A binder at this site must cover exposed aliphatic and aromatic side chains while accommodating the lysines and arginine around them, whose charges are costly to bury without a partner. The surface is largely helical, with a strand alongside, and belongs to a bacterial plasmid stabilization protein. The binder is an antibody Fv. All structures and binding outcomes here are a model's predictions, not measurements.

Target sequence: MYRIVLSERFQKELKKKIKQDPKLWQKVTKTLKLLSKDINHPSLRLHKLSGRNNWSVSVSKSYRIMINLDNGIIFCVKSGTHEEVY

Starting Fv: VH: QVQLVQSGAEVKKPGASVKVSCKASGYTFTDYSIHWVRQAPGQGLEWMGYINPYNGNTKYAQNFQDRVTMTRDTSISTAYMELSRLRSDDTAVYYCARDESILDFIKYFDYWGQGTTVTVSS VL: DIVMSQSPSSLSASVGDRVTITCKSSQSLSKSRYYYSNLAWYQQKPGKSPKLLIYWVDVRASGVPDRFSGSGSGTDFTLTISSLQPEDFATYYCQQSSRGYTFGQGTKLEIK

This is the structural model for those sequences.
Amino acid sequence: MYRIVLSERFQKELKKKIKQDPKLWQKVTKTLKLLSKDINHPSLRLHKLSGRNNWSVSVSKSYRIMINLDNGIIFCVKSGTHEEVY
Amino acid sequence: QVQLVQSGAEVKKPGASVKVSCKASGYTFTDYSIHWVRQAPGQGLEWMGYINPYNGNTKYAQNFQDRVTMTRDTSISTAYMELSRLRSDDTAVYYCARDESILDFIKYFDYWGQGTTVTVSS
Amino acid sequence: DIVMSQSPSSLSASVGDRVTITCKSSQSLSKSRYYYSNLAWYQQKPGKSPKLLIYWVDVRASGVPDRFSGSGSGTDFTLTISSLQPEDFATYYCQQSSRGYTFGQGTKLEIK
Repeated sequence: MYRIVLSERFQKELKKKIKQDPKLWQKVTKTLKLLSKDINHPSLRLHKLSGRNNWSVSVSKSYRIMINLDNGIIFCVKSGTHEEVY
Repeated sequence: QVQLVQSGAEVKKPGASVKVSCKASGYTFTDYSIHWVRQAPGQGLEWMGYINPYNGNTKYAQNFQDRVTMTRDTSISTAYMELSRLRSDDTAVYYCARDESILDFIKYFDYWGQGTTVTVSS
Repeated sequence: DIVMSQSPSSLSASVGDRVTITCKSSQSLSKSRYYYSNLAWYQQKPGKSPKLLIYWVDVRASGVPDRFSGSGSGTDFTLTISSLQPEDFATYYCQQSSRGYTFGQGTKLEIK
């Protein structure tokens, strides 16, 4: 089971989006719980990015989280649309 | 819809014990921690502790460490709080509340039980 | 243990007023370089259970009117009601959950 850590940038981005779309919060918490328990779950649509241990996971069709993996820790570094994350 | 329904009011004498139940519905019981919070008449909210229903792990406030026991029965989605060696200053409304504390980074009590009045008098 | 101190303990205000309630922690609620300020605000009416208003310092809970807002960082946090309504007369509690779980002592808001 992975421990989830949120960067300051990720927190600011997510709070801005939640204030505009409160339903996003439920989707994000569901995604983060799933990440912690089963990072390889198909619904996460885990996708390798450039850089060491950088990945993206899907929250919804239009919203993804960029993560960095390090020794049992999942570091959420930014979020947004496909273009904002890649 | 999420509900937490608590057991009815109790009247106890000093030195006795009380066990309050909190039945959860409308969600996966083992996915959320259950906290217990009490409120003496005219006073503020006092956190007592929590139980993780998935594994039964507990954490108690230091003030209650030697008198409180929190348990659960996952087959009926019910959490319990037992307070022993009751004193008159344990007279309070006792609440159960659900939180997201399974995730370490954001914690808040989004749903509360209706409260259980416990009166301790001689 | 972190102590949470609310100010004022009580206040009287009129419908339409702007109200500010403060909550001060004995230690910074920011964790390390990641700044996990786990602070929430609850409303409680007489004879009722508390109701979540604000979590994560400044995020409104579902169904909470936009006249309620939260702010703050470190040790100093504020709940603001921008235009007081009759249903807002209640007691308000802050809660930290960054290190254990601690409530403020409450702020009773009464009609003038």

Numbering is sequential along each chain and follows no antibody convention. At the start, heavy-chain L103, F105 and I106 in CDR-H3 cover target I4, L6, W25 and L32, while light-chain W56 lies among target Q11, L14, K15, I18 and W25. Heavy-chain D31 and light-chain D58 pair with target lysines. Each mutant is made from, and compared with, the best design so far, called the parent.

## Mutant 1

Heavy-chain L103E + I106D with light-chain W56M is far less likely to bind, by the model. In the parent, heavy-chain L103 rests on target L32 and K33, and heavy-chain I106 and light-chain W56 meet target W25. The mutant cannot be placed reliably, so its contacts are unknown. Carboxylates probably suit this nonpolar surface poorly, but their effect cannot be separated from that of losing the tryptophan.

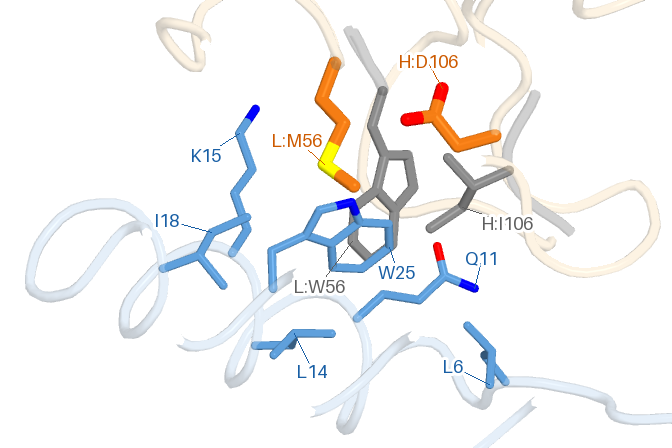
Light-chain W56M and heavy-chain I106D, with old side chains in gray, new ones in orange and target L6, Q11, L14, K15, I18 and W25 in blue. Dashes in these pictures mark polar contacts in a single prediction; the description keeps to bonds found in a majority of the models.

## Mutant 2

With heavy-chain Y32K + L103G and light-chain Y34L, predicted binding is much weaker. The parent's heavy-chain Y32 hydrogen-bonds to target K33, and its light-chain Y34 lies against target V5 and F75. No dependable arrangement emerges for the mutant. Plausibly, the new lysine is repelled by target K33 and the glycine leaves target L32 uncovered.

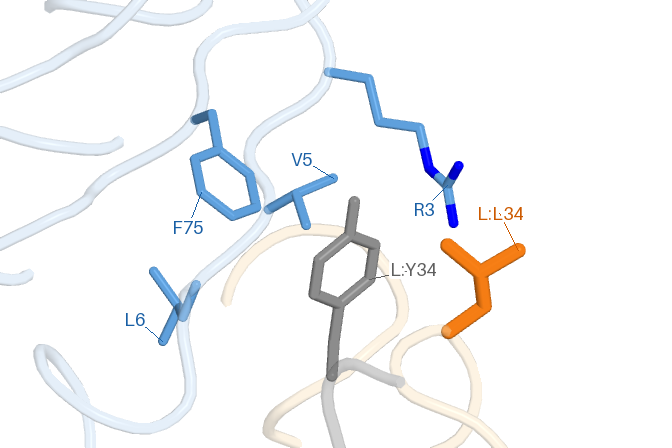
Light-chain Y34L, overlaid on the parent's pose, with target R3, V5, L6 and F75.

## Mutant 3

Light-chain Y34R leaves predicted binding about the same, and the parent is kept. The tyrosine's packing against target V5 and F75 disappears, and the arginine finds no lasting partner. That packing therefore seems dispensable, which points toward the heavy-chain mutations as the likelier trouble in mutant 2.

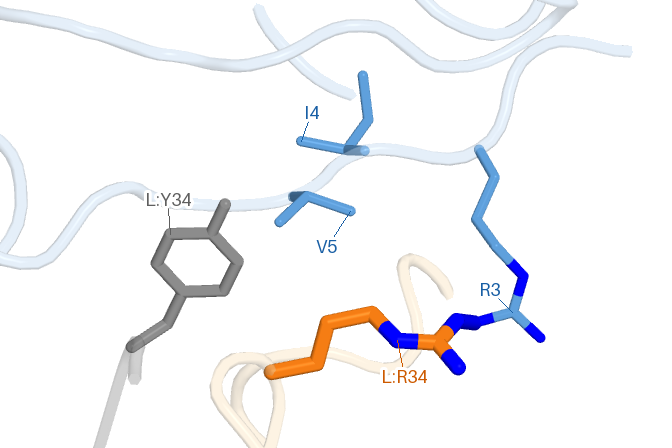
Light-chain Y34R, with the parent overlaid on the mutant's pose, near target R3, I4 and V5.

## Mutant 4

Heavy-chain E100Q + F105W with light-chain W56Q is computed to be highly unfavorable. In the parent, heavy-chain E100 only grazes target T29 and K33, whereas heavy-chain F105 sits against target I4, L6 and L32. The mutant's binding geometry is uncertain. A larger ring may crowd that patch, and glutamine may be a poor substitute for the broad face of light-chain W56, but neither effect is isolated.

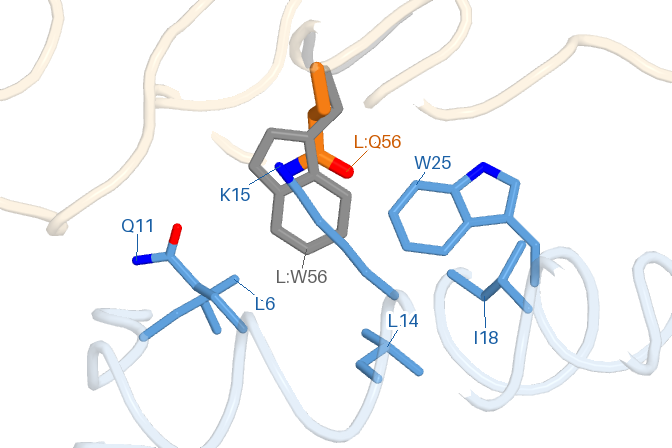
Light-chain W56Q, overlaid on the parent's pose, among target Q11, L14, K15, I18 and W25.

## Mutant 5

Heavy-chain L103W + F105L with light-chain Y34S is predicted to bind far more weakly. The heavy-chain mutations exchange aliphatic and aromatic shapes over target I4, L6, L32 and K33, and the model settles on no trustworthy complex. Since light-chain Y34 has already proved replaceable, the likelier explanation is that CDR-H3 needs a particular shape as well as nonpolar character.

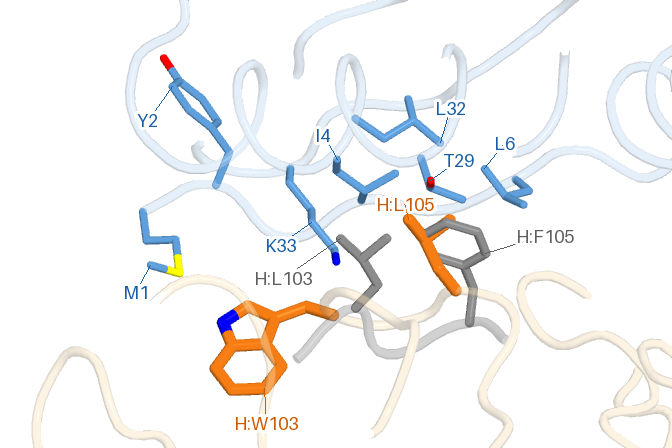
Heavy-chain L103W + F105L beside target I4, L6, T29, L32 and K33.

## Mutant 6

Heavy-chain Y108K is computed to be roughly neutral and is not retained. The tyrosine's hydrogen bond to target W25 is lost, and the lysine makes no consistent contact. Elsewhere, heavy-chain I102 and L103 gain packing with target K37 and I4, respectively, while light-chain D58 and V59 lose contacts with target K19 and K15. These changes may offset one another.

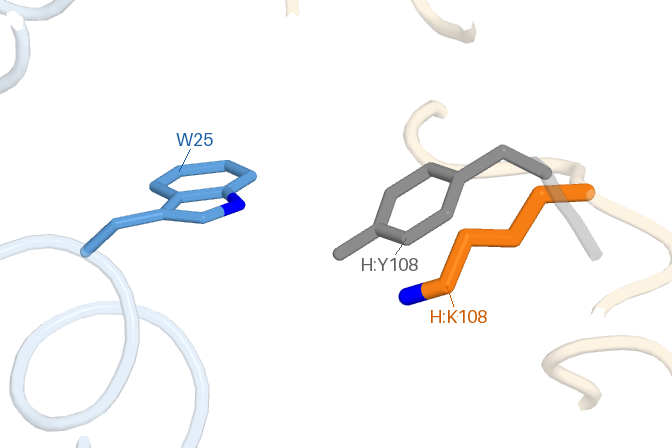
Heavy-chain Y108K with target W25.

## Mutant 7

Light-chain R33G is predicted to bind more tightly and becomes the parent. The arginine has no stable partner on the target, and the glycine only brushes target E8 and Q11, so direct contacts explain little.

Across the interface, heavy-chain D31 gains a salt bridge to target K33, and heavy-chain L103 reaches target I4 and T29. In exchange, heavy-chain F105 leaves target L32, light-chain Y34 leaves target V5, and light-chain Y36 loses its hydrogen bond to the backbone of target L6. Glycine may let CDR-L1 settle differently, and removing a positive charge may help near so basic a surface.

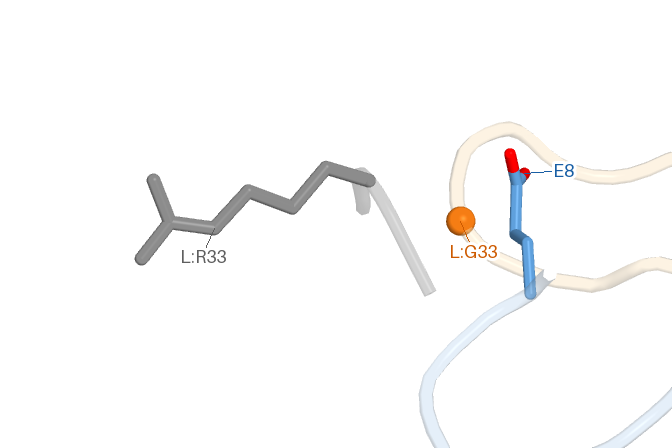
Light-chain R33G with target E8.

## Mutant 8

With heavy-chain F105P and light-chain Y35E + Y36I, the modelled interface deteriorates sharply. The parent's light-chain Y35 lies along target Q11, K12 and K15 and makes a backbone hydrogen bond to Q11, none of which the glutamate maintains. Heavy-chain P105 gives up target I4 and L6, and both it and light-chain I36 merely skim target Q11.

The Fv also shifts, breaking the salt bridge from heavy-chain D104 to target R3 and parting light-chain W56 from target W25. Removing aromatic support from both chains at once is a plausible cause.

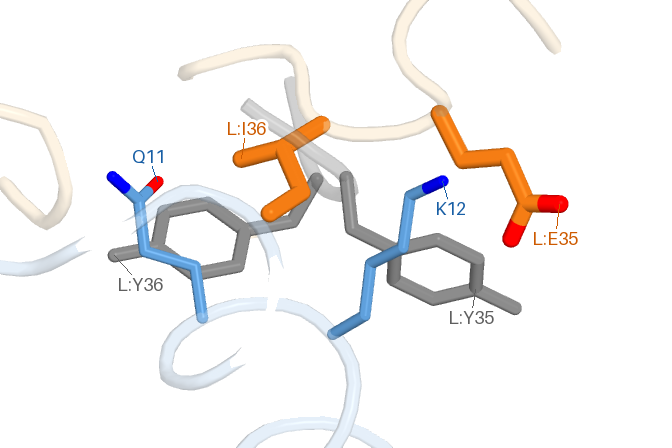
Light-chain Y35E + Y36I, with the parent overlaid on the mutant's pose, near target Q11 and K12.

## Mutant 9

Heavy-chain D31Y with light-chain Y34K + Y35A is less likely to bind, by the model. Heavy-chain Y31 still touches target K33 and K37 but cannot form the aspartate's salt bridges. Light-chain K34 loses a backbone hydrogen bond to target E8, while light-chain A35 keeps its bond to target Q11 but no longer reaches target K15. Heavy-chain D104 also releases target R3. Lost charge pairing and reduced packing could both contribute.

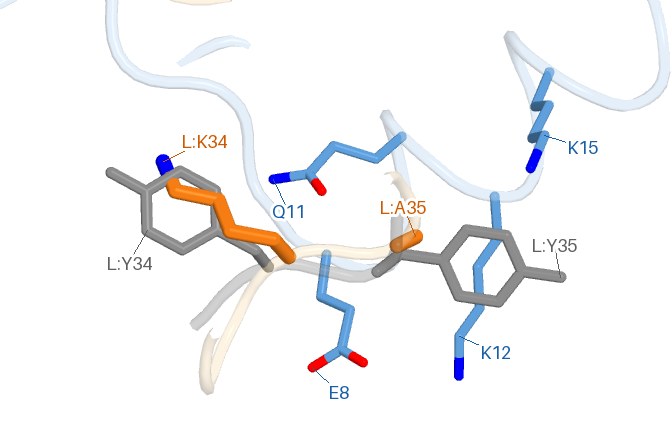
Light-chain Y34K + Y35A beside target E8, Q11, K12 and K15.

## Mutant 10

Light-chain S37E makes no appreciable difference to predicted binding, so the parent stands. Neither serine nor glutamate engages the target steadily, although light-chain W56 and V59 pick up contacts with target I18 and K19, respectively. An extra negative charge seems to offer little when it has no positive partner within reach.

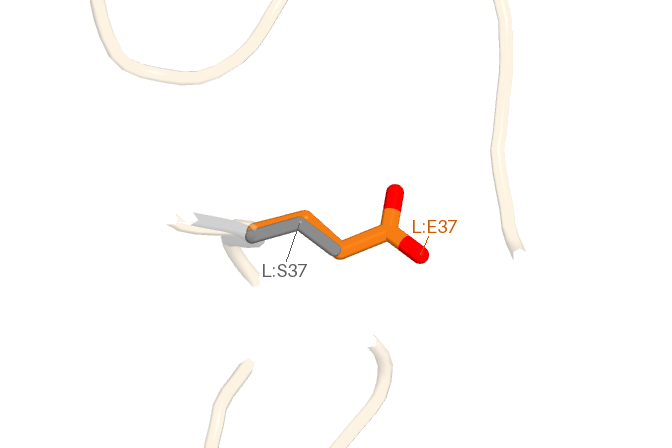
Light-chain S37E, with no target residue near enough to be drawn.

## Mutant 11

Light-chain V59L is computed to be unfavorable. The leucine keeps the valine's contact with target K15 and extends to target K19. However, light-chain Y35 loses its hold on target K15, and heavy-chain D31 loses its salt bridge to target K33. The longer side chain may nudge the Fv out of register, so that a local gain costs more elsewhere.

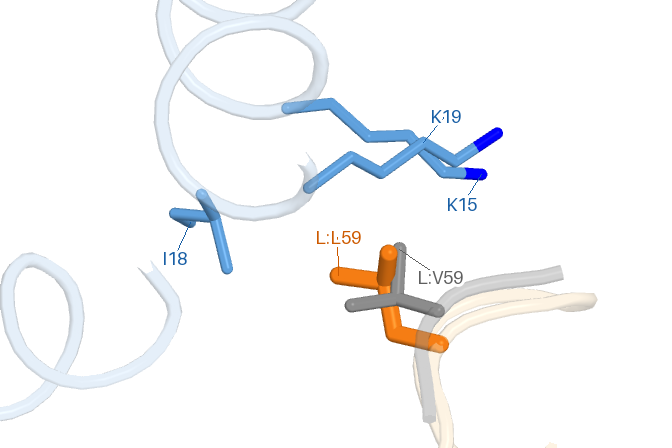
Light-chain V59L beside target K15, I18 and K19.

## Mutant 12

With light-chain Y55F, the modelled interface improves, and the mutation is carried forward. This framework tyrosine both lies against target W25 and hydrogen-bonds to it. Phenylalanine forfeits the bond but keeps the packing and adds target I18, while neighboring light-chain W56 gains contact with target L14. This nonpolar patch appears to suit a plain ring better than one bearing a hydroxyl, which is costly to remove from water.

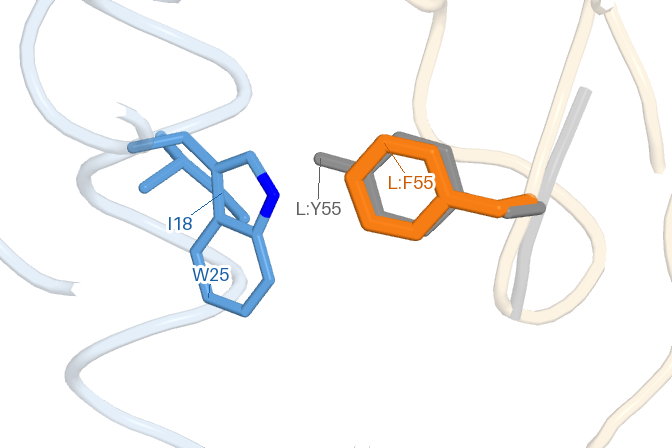
Light-chain Y55F with target I18 and W25.

## Mutant 13

Heavy-chain N55S is about as likely to bind as the parent, by the model, and the parent is kept. This CDR-H2 position makes no persistent target contact with either side chain, consistent with its indifference to a small polar exchange.

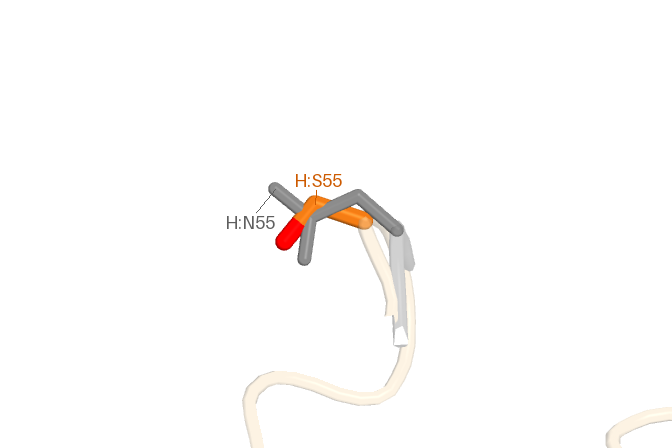
Heavy-chain N55S, with no target residue near enough to be drawn.

## Mutant 14

Light-chain F55V is predicted to bind much more weakly. Valine still touches target W25 but falls short of target I18. The disturbance spreads: heavy-chain F105 trades target I4 for W25 and L32, heavy-chain L103 loses target T29, and light-chain Y35 loses its packing against target Q11. Both tyrosine and phenylalanine appear to supply a reach or flat surface here that a small branched side chain lacks.

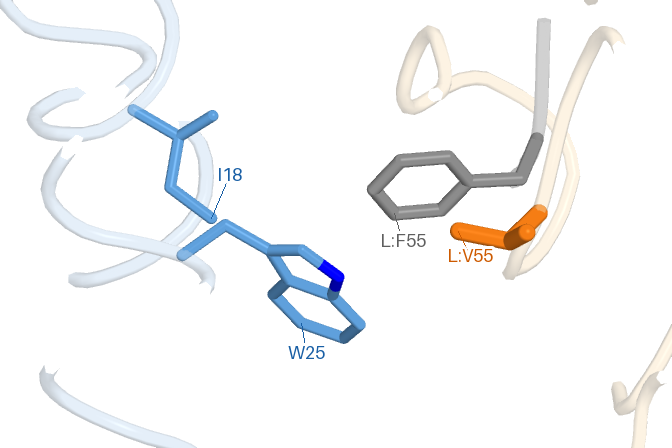
Light-chain F55V with target I18 and W25.

## Mutant 15

For heavy-chain D104T, predicted binding is far weaker. The aspartate forms a salt bridge with target R3, whereas threonine holds on to nothing. The flanking heavy-chain L103 and F105 both lose target I4, and heavy-chain D31 loses its bridge to target K33. New packing by heavy-chain Y108 and light-chain W56 does not compensate. This single mutation suggests that the charge pair anchors CDR-H3 against the target's strand.

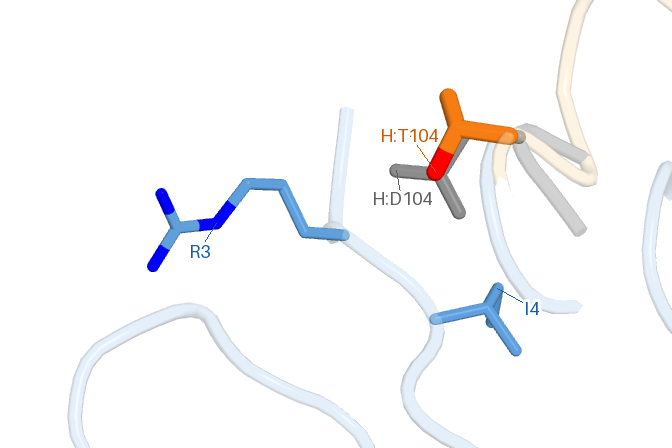
Heavy-chain D104T with target R3 and I4.

## Mutant 16

Heavy-chain N55S + D99E with light-chain Y36F is more likely to bind, by the model, and becomes the parent. Where light-chain Y36 rests only against target Q11, the phenylalanine also reaches target L6 and forms a backbone hydrogen bond to Q11. Elsewhere, heavy-chain D31 adds packing with target K33, and light-chain W56 loses target L14.

Neither mutated heavy-chain position contacts the target consistently, before or after, and N55S alone is neutral. Light-chain Y36F thus offers the most visible explanation, though an indirect effect of heavy-chain D99E on CDR-H3 cannot be excluded.

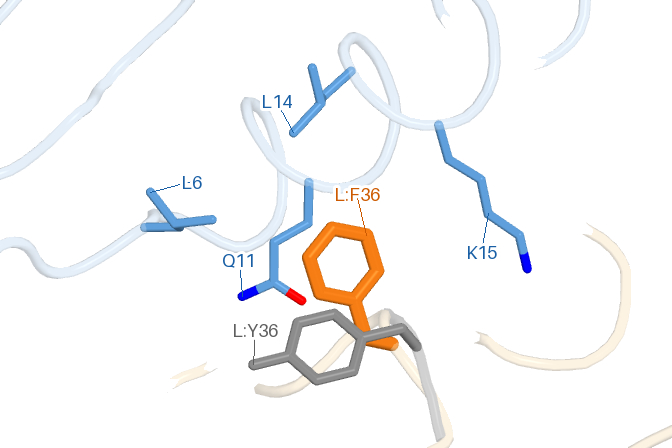
Light-chain Y36F beside target L6, Q11, L14 and K15.

## Mutant 17

With light-chain Y34S, predicted binding is essentially unchanged, and the parent is retained. The tyrosine makes only glancing contact with target E8 and Q11, while serine hydrogen-bonds to Q11. An exposed hydrogen bond may do little more than replace one with water. As with arginine in mutant 3, the position appears tolerant.

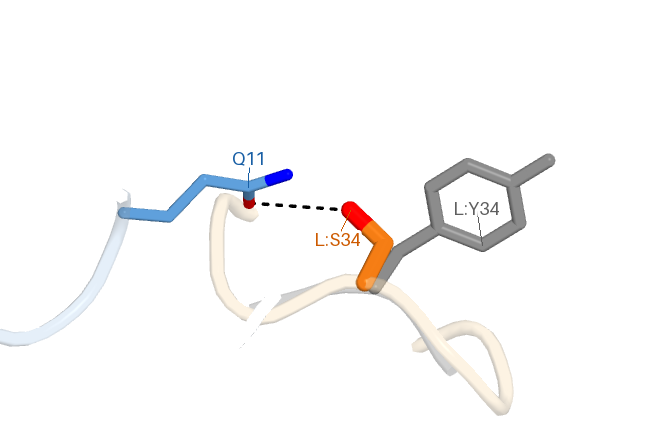
Light-chain Y34S with target Q11.

## The resulting design

The best design is mutant 16, which carries heavy-chain N55S + D99E and light-chain R33G + Y36F + Y55F. It is predicted to bind far more tightly than the starting Fv, and its interface is modelled with confidence.

Final Fv: VH: QVQLVQSGAEVKKPGASVKVSCKASGYTFTDYSIHWVRQAPGQGLEWMGYINPYSGNTKYAQNFQDRVTMTRDTSISTAYMELSRLRSDDTAVYYCAREESILDFIKYFDYWGQGTTVTVSS VL: DIVMSQSPSSLSASVGDRVTITCKSSQSLSKSGYYFSNLAWYQQKPGKSPKLLIFWVDVRASGVPDRFSGSGSGTDFTLTISSLQPEDFATYYCQQSSRGYTFGQGTKLEIK

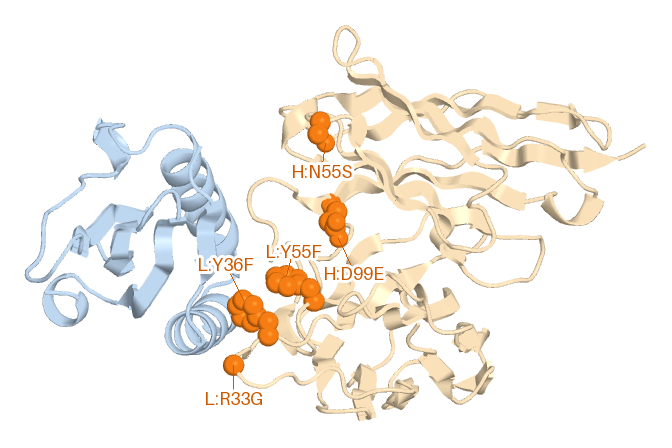
The whole final complex, with the target in pale blue, the binder in pale orange and side chains that differ from the start as orange spheres.

## What the target asks of a binder

The predictions favor a closely fitted nonpolar center. Heavy-chain L103 and F105 cover target I4, L6 and L32, while heavy-chain I106 and light-chain F55 and W56 gather around target W25. The evidence is clearest at light-chain 55, where phenylalanine is preferred to tyrosine and strongly preferred to valine. Along the helix bearing target Q11, the favored arrangement has light-chain Y35 and F36, with glycine at light-chain 33. Of these positions, only light-chain 33 and 55 are tested individually.

Around that center, the predictions favor carboxylates placed directly against basic residues. Heavy-chain D104 with target R3 has the strongest support. The final model also pairs heavy-chain D31 with target K33 and K37, heavy-chain E100 with target K33, and light-chain D58 with target K15 and K19.

Light-chain 34 and 37 and heavy-chain 55 and 108 tolerate the single mutations tried, without benefit. The predictions argue against removing the charge at heavy-chain 104, shrinking light-chain 55, enlarging light-chain V59 to leucine, or combining mutations that charge or reshape the central nonpolar side chains.